# Designing a minibinder for a cyclophilin TM1367-like protein

Our target is a bacterial cyclophilin TM1367-like domain-containing protein.

Target sequence: MIEPGKLVRVKIGDLTLNAELYRSDAAEDFWESLPQSGTVNRWGQEVYAAIPLQLEPTAEDREVVFVGELAYWPPGSALCVFWGPTPASRSPEEIRAASKVIPLGRLRIVPTPDLDSSQAGDTITVERAE

Starting binder: MEEVRKLLEEIKEKYEEMKKADGKRKRELFREAIELFEEIRDEFEKEGYRELAERAENIVKYFKEQEKNSTNFSNMPGNVKLAYYSLLEELQ

Modelled complex:
């Protein structure tokens, strides 16, 4: 039986979302560093924010990610939340980071219209939900 | 590809300078970065790299829309850095 990952609460401005972290070493390091906060930047259907956490690249890093995926972008030390195409995407169906990201977890519900309303300058916070 | 690498180096200098610049200068640097991405697009087209030219064009369109719709350019250094990496990784 695979146990569920750890639950986190993600706030972007006034939007509150629930996510489940993966069981990877990177996700565990992220969990241990919580709470985290930063100032949102937009990159297509992605928000990202620099956080004071340094994670090492892994073999599981990917450029193409899942809808609702949380990830860490090492060049900017950034927490990322993806929900659709970015300027780096090759098609409207592809969710592609600017470069390889370290997967951390997934949003449980992806409210695209609410996420689309997020603004650069909003605060993003992540805290343990359990 | 050597010319694209030189243009990318100039873009890196732009986003680093943007981090330190005030609002008016930051907007000027952002526009200069857009022009460098246009040169990269044109260089990819000349050398036959159609998919990379298309990515550069998508970056240019996204940034031009941001320039048109934004009154605060504080987040633009990060976005220029993202765009830089998205093209740099393809030159490996």
């Amino acid at each position: 039986m695979i146990e569920p990952g750890k639950l986190v609460r993600v706030k972007i401005g006034d939007l509150t979302l629930n996510a489940e972290l993966y069981r990877s070493d990177a996700a565990e390091d992220f969990w241990e560093s919580l709470p985290q906060s930063g100032t949102v930047n937009r990159w297509g259907q992605e928000v990202y924010a620099a956080i004071p956490l340094q994670l090492e690249p892994t073999a599981e890093d990917r450029e193409v990610v899942f809808v609702g995926e949380l990830a860490y972008w090492p060049p900017g030390s950034a927490l990322c939340v993806f929900w659709g195409p970015t300027p780096a995407s090759r098609s409207p169906e592809e969710i592609r980071a600017a470069s390889k990201v370290i997967p951390l977890g997934r949003l449980r519900i992806v409210p695209t219209p609410d996420l689309d309303s997020s603004q650069a300058g909003d605060t993003i916070t992540v805290e343990r939900a359990e | 590809m050597e010319e694209v690498r030189k243009l990318l180096e100039e873009i890196k200098e732009k986003y680093e300078e943007m981090k330190k610049a005030d609002g008016k200068r930051k907007r000027e640097l952002f526009r200069e970065a857009i022009e460098l991405f246009e040169e990269i697009r044109d260089e990819f087209e000349k050398e036959g790299y159609r998919e990379l030219a298309e990515r550069a064009e998508n970056i240019v369109k996204y940034f031009k829309e941001q320039e048109k719709n934004s009154t605060n350019f504080s987040n633009m250094p990060g976005n220029v850095k993202l765009a830089y990496y998205s093209l740099l990784e393809e030159l490996q």

Every structure and every effect on binding here is a computed prediction, not a measurement.

## Binder helix 4, from target Asn41 to Ser99

We begin with p.Asn75Lys+p.Glu89Lys. Binder Asn75 rests against target Asn41 and Ala120, and binder Glu89 against target Ser99. We try the pair, and predicted binding holds about steady, so the starting design remains the parent, the one we build on.

Lys75 touches target Thr39 and Asn41. Lys89 forms a salt bridge with target Glu63 but sits near the positive Arg96, so gains and costs may cancel.

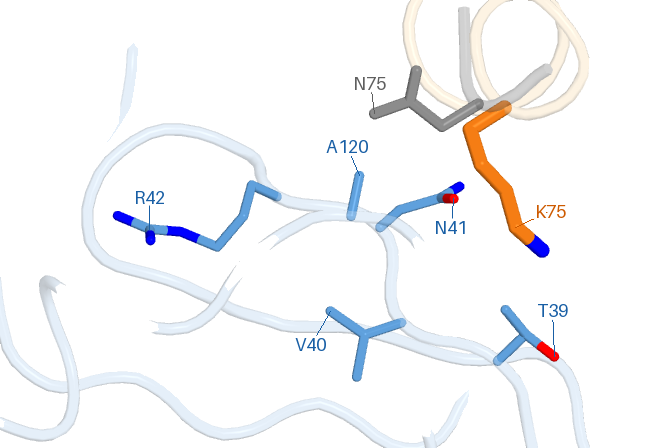
The p.Asn75Lys swap, old side chain gray and new orange, with target residues including Thr39, Asn41 and Ala120 in blue. In every panel, a dashed line is a polar contact in that particular model; the discussion ignores those that don't recur across predictions.

Next, p.Glu89Ser alone shortens that glutamate beside target Ser99. The computed call is a gain, and this becomes the parent. The serine only grazes target Glu63, Ala98 and Ser99, so the benefit may come from removing a negative charge near Glu63.

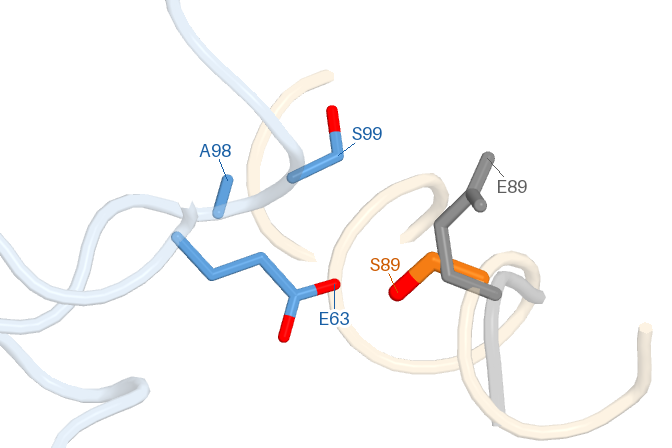
The p.Glu89Ser swap with target Glu63, Ala98 and Ser99.

Binder Ala83 lies against target Trp43. Given p.Ala83Asn, the binder is expected to bind far worse, and we keep alanine. The variant cannot be placed reliably on the target, so we can only infer that a larger, polar group fits poorly against the tryptophan ring.

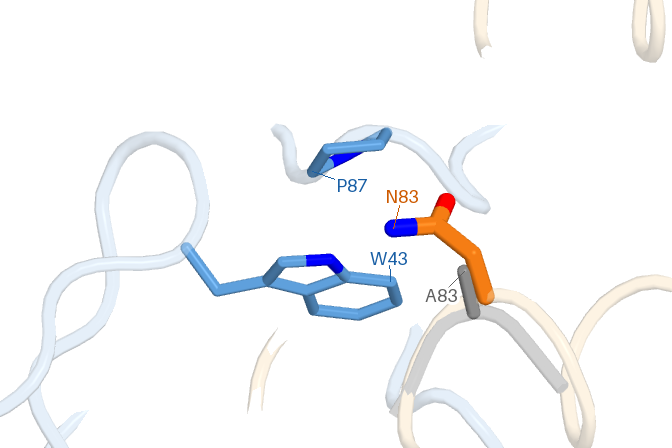
The p.Ala83Asn swap with target Trp43 and Pro87.

## The target loop around Pro87 and Arg90

On helix 3, p.Arg55Asp reverses a charge. Binder Arg55 touches target Ala88 and hydrogen-bonds to its backbone, but lies near the target's Arg90 and Arg96. We try it, and modelled binding stays about level, so the parent stands. The aspartate makes a salt bridge with Arg90, which perhaps just repays the lost Ala88 contacts.

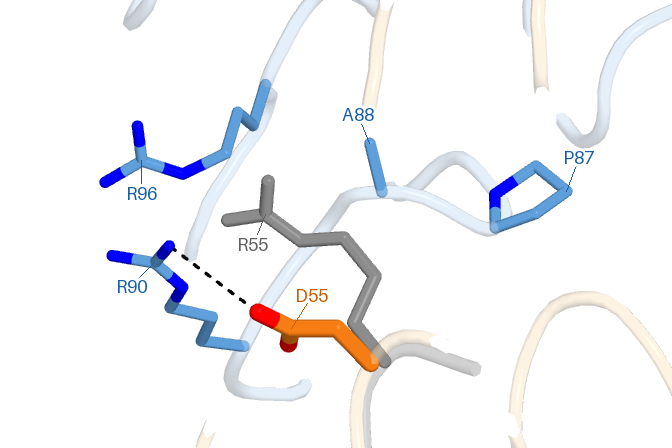
The p.Arg55Asp swap with target Ala88, Arg90 and Arg96.

One turn along, binder Asn58 only brushes target Pro87 and Ser89. The computed call for p.Asn58Phe is a loss, so asparagine stays. The ring does settle on Pro87, and binder Lys81 reaches target Trp73, but binder Tyr62 loses its packing against target Gly44. The added bulk may disturb a more valuable neighbor.

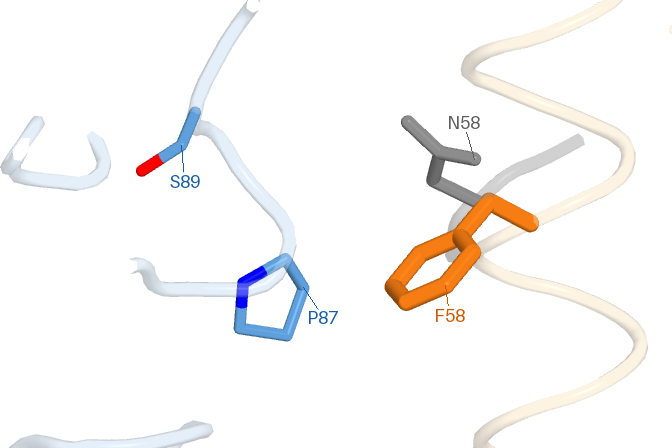
The p.Asn58Phe swap with target Pro87 and Ser89.

## The surface around target Trp43 and Tyr48

Back on helix 4, binder Gly78 hydrogen-bonds through its backbone to target Tyr48. With p.Gly78Asn, the binder is predicted to bind better, and we carry the swap forward. The backbone bond survives, while the new side chain lies against target Asn41 and Tyr48 and hydrogen-bonds to Asn41. It seems to fill vacant space with an amide that suits its polar neighbors.

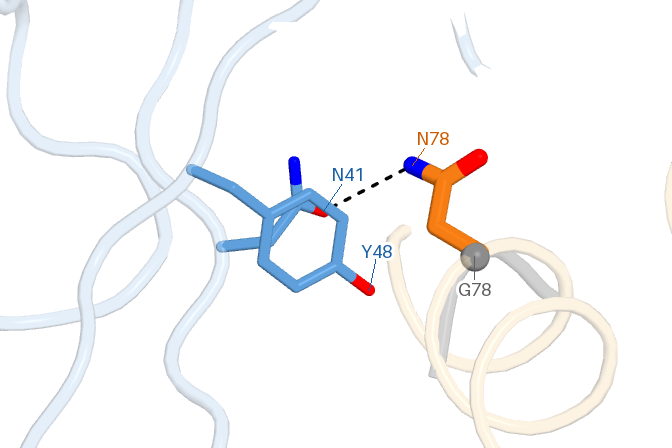
The p.Gly78Asn swap with target Asn41 and Tyr48.

Now consider p.Tyr62Leu. Binder Tyr62 nestles against target Trp43, Gly44 and Pro87, and hydrogen-bonds to the backbone of Arg42 and Gly44. We try leucine, predicted binding drops sharply, and we keep the parent. Only the Trp43 contact remains. Being hydrophobic is apparently not enough here, since leucine has neither the ring's reach nor its hydroxyl.

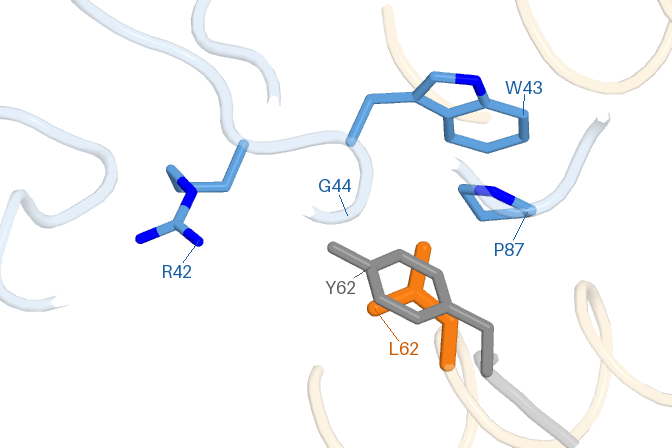
The p.Tyr62Leu swap with target Arg42, Trp43, Gly44 and Pro87.

The next round, p.Tyr62Asp+p.Asn79Tyr, changes that same tyrosine along with binder Asn79, which touches target Trp43 and hydrogen-bonds to Tyr48 and the Arg42 backbone. The computed call is a large loss, and neither swap is kept.

No dependable bound arrangement emerges. A charge replacing a ring could hurt, as could a ring replacing a small amide, but this round cannot separate them.

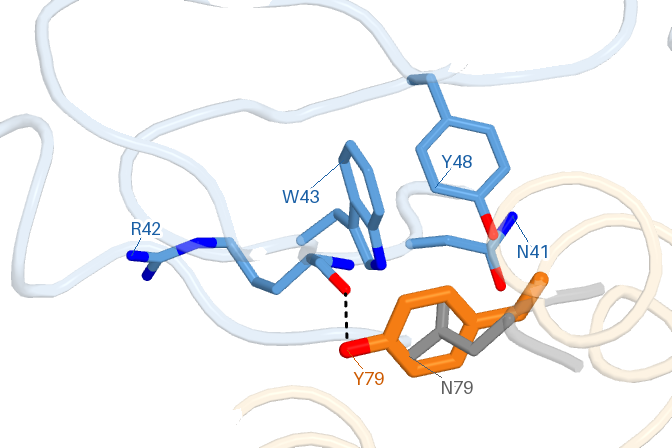
The p.Asn79Tyr swap with target Asn41, Arg42, Trp43 and Tyr48.

## Binder helix 4, between target Asn41 and Trp73

Here is another pair, p.Asn75Ser+p.Tyr85Leu. Binder Asn75 leans on target Asn41, and binder Tyr85 on target Trp73 and Pro75. Given both swaps, the binder is expected to bind better, and we have a new parent.

Ser75 hardly reaches the target, and Leu85 keeps only Trp73. Elsewhere, binder Asn58 meets target Pro87, binder Ile59 meets target Trp43, and binder Ser86 hydrogen-bonds to the target's Ala98 backbone, although binder Arg55 and Lys81 lose their bonds to the target backbone. Smaller side chains may let the helices reseat, but we cannot credit either swap alone.

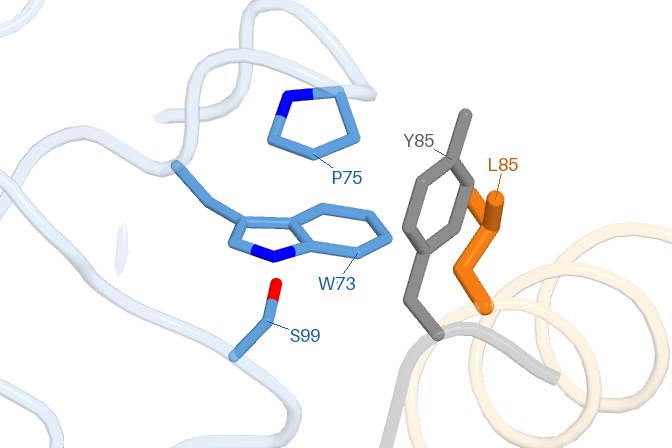
The p.Tyr85Leu swap with target Trp73, Pro75 and Ser99.

With p.Asn79Thr, we return to the asparagine that bonds to target Tyr48 and the Arg42 backbone. We try it, modelled binding falls steeply, and asparagine stays. Threonine touches target Trp43 but makes none of those hydrogen bonds, and binder Tyr62 and Asn78 lose contacts too. A short, branched side chain probably cannot reproduce the amide's geometry.

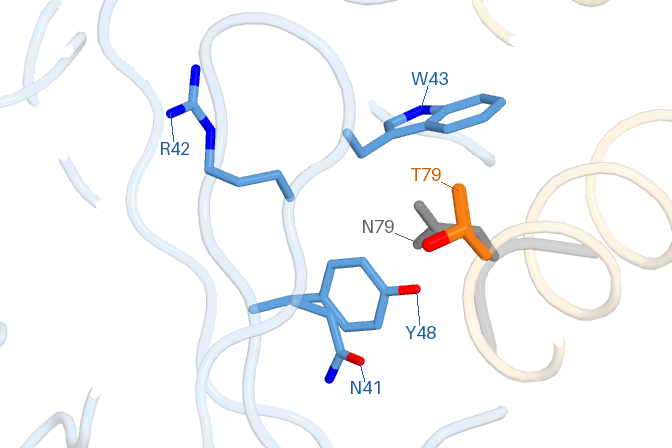
The p.Asn79Thr swap with target Asn41, Arg42, Trp43 and Tyr48.

Binder Pro77 has no lasting contact with the target. The computed call for p.Pro77Val is a gain, and valine joins the parent.

Valine has no lasting contact either. Yet binder Asn72 now touches target Ala120 and bonds to its backbone, and binder Ser75 hydrogen-bonds to target Asn41. Proline constrains the backbone and lacks an amide hydrogen, so replacing it may let the start of helix 4 and the preceding loop settle differently.

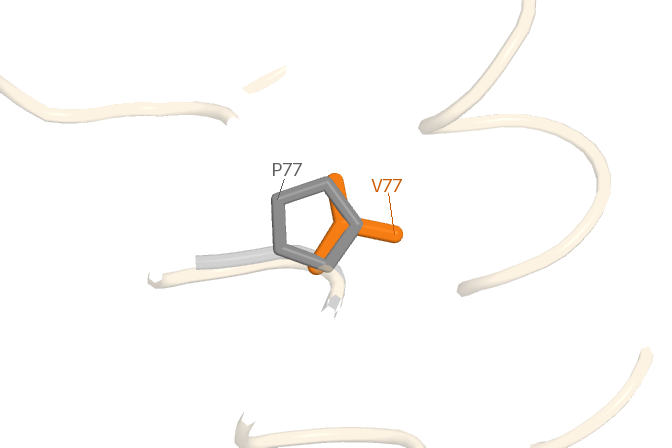
The p.Pro77Val swap, with no target residue close enough to draw.

Binder Leu82 sits among target Trp43, Tyr48, Trp73 and Ala98. If we give it a ring with p.Leu82Phe, the binder is predicted to bind far worse, so leucine remains.

Phenylalanine touches the same residues, and binder Leu85 picks up target Pro75, but binder Ser86 loses its bond to the Ala98 backbone. Those contacts hardly explain so large a loss. The pocket may simply be too tight for the ring.

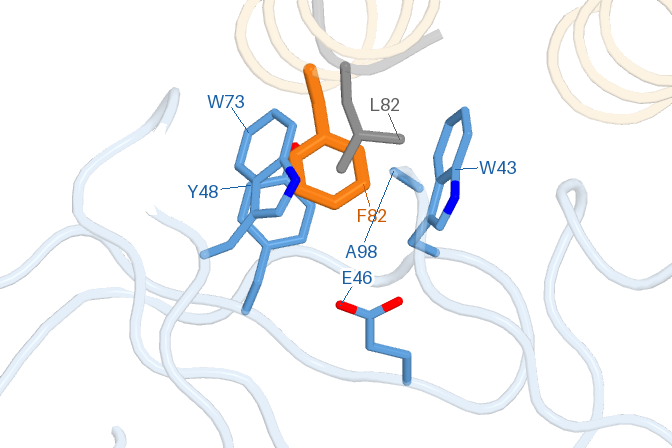
The p.Leu82Phe swap with target Trp43, Tyr48, Trp73 and Ala98.

Nearby, binder Leu85 rests on target Trp73. We try p.Leu85Phe, and predicted binding is about unchanged, leaving the parent in place. The ring adds target Pro75, and binder Lys81 bonds to that proline's backbone, but binder Asn58 lets go of target Pro87. It looks like an even trade.

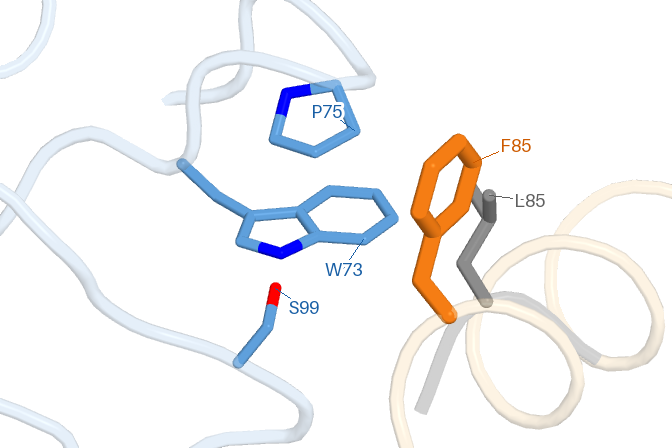
The p.Leu85Phe swap with target Trp73, Pro75 and Ser99.

## The charged rim and the target's Arg42 backbone

Binder Glu90 sits close to another negative charge, target Glu63. The computed call for p.Glu90Gln is essentially no change, so glutamate stays. Glutamine hydrogen-bonds to Glu63, which also gains a salt bridge with binder Arg55. Such polar contacts may earn little because water competes for them.

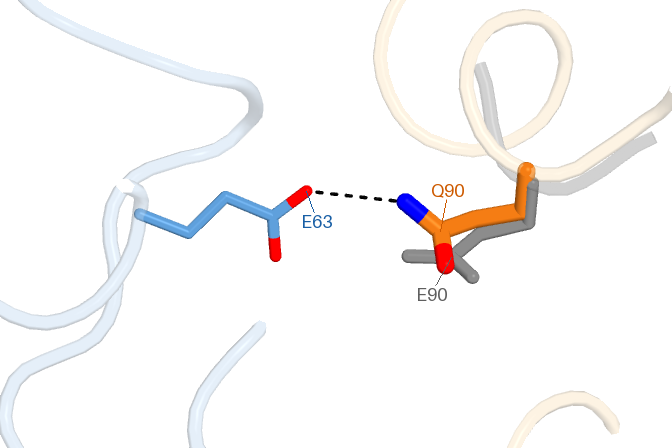
The p.Glu90Gln swap with target Glu63.

Now take p.Asn79Leu, which puts a nonpolar side chain of similar size where the amide meets target Trp43, Tyr48 and the Arg42 backbone. With this swap, the binder is expected to bind worse, and we keep the parent.

Leucine only skims those residues and makes no hydrogen bonds to them. Binder Ile59 and Phe63 also come away from Trp43, and binder Ser75 loses its bond to target Asn41. As with threonine, the missing amide is the likely cause.

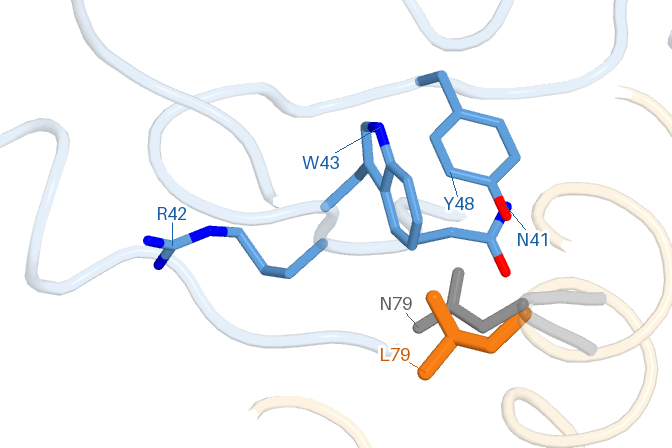
The p.Asn79Leu swap with target Asn41, Arg42, Trp43 and Tyr48.

Binder Arg55 still lies against target Ala88, near the target's Arg90 and Arg96. We try p.Arg55Lys, modelled binding holds about steady, and arginine stays. Lysine keeps the Ala88 contact and avoids the close like charges, which suggests that their repulsion costs little.

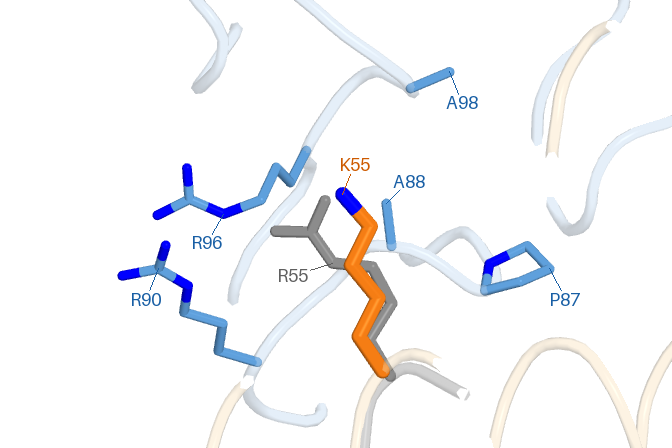
The p.Arg55Lys swap with target Ala88, Arg90 and Arg96.

## The whole interface

The best design carries p.Asn75Ser+p.Pro77Val+p.Gly78Asn+p.Tyr85Leu+p.Glu89Ser. It is predicted to bind far better than the starting design, and its interface is modelled with confidence.

Final binder: MEEVRKLLEEIKEKYEEMKKADGKRKRELFREAIELFEEIRDEFEKEGYRELAERAENIVKYFKEQEKNSTNFSSMVNNVKLAYLSLLSELQ

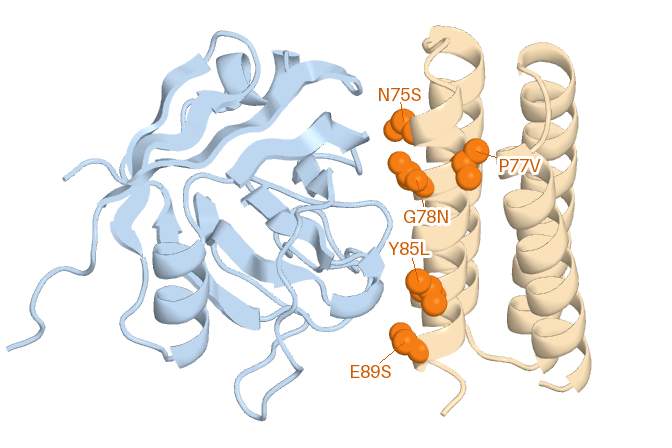
The final complex, target pale blue and binder pale orange, with side chains that differ from the start as orange spheres.

So what does this target want? The predictions favor a close fit around its Trp43 and Tyr48, secured by hydrogen bonds. On the binder, that means a tyrosine at 62 to pack and reach the target backbone from Arg42 to Gly44, and an asparagine at 79 to bond with target Arg42 and Tyr48. It also means a leucine in the aromatic pocket at 82 and a small alanine at 83.

Around that core, they favor asparagine at 78 to engage target Asn41, valine over proline at 77, and serine over glutamate at 89. Serine at 75 and leucine at 85 are supported as a pair.

The predictions argue against adding bulk at 58, 82 or 83, and against giving up the tyrosine at 62 or the amide at 79. Tidying the charges at binder positions 55 and 90 makes the contacts look better but leaves predicted binding about where it is.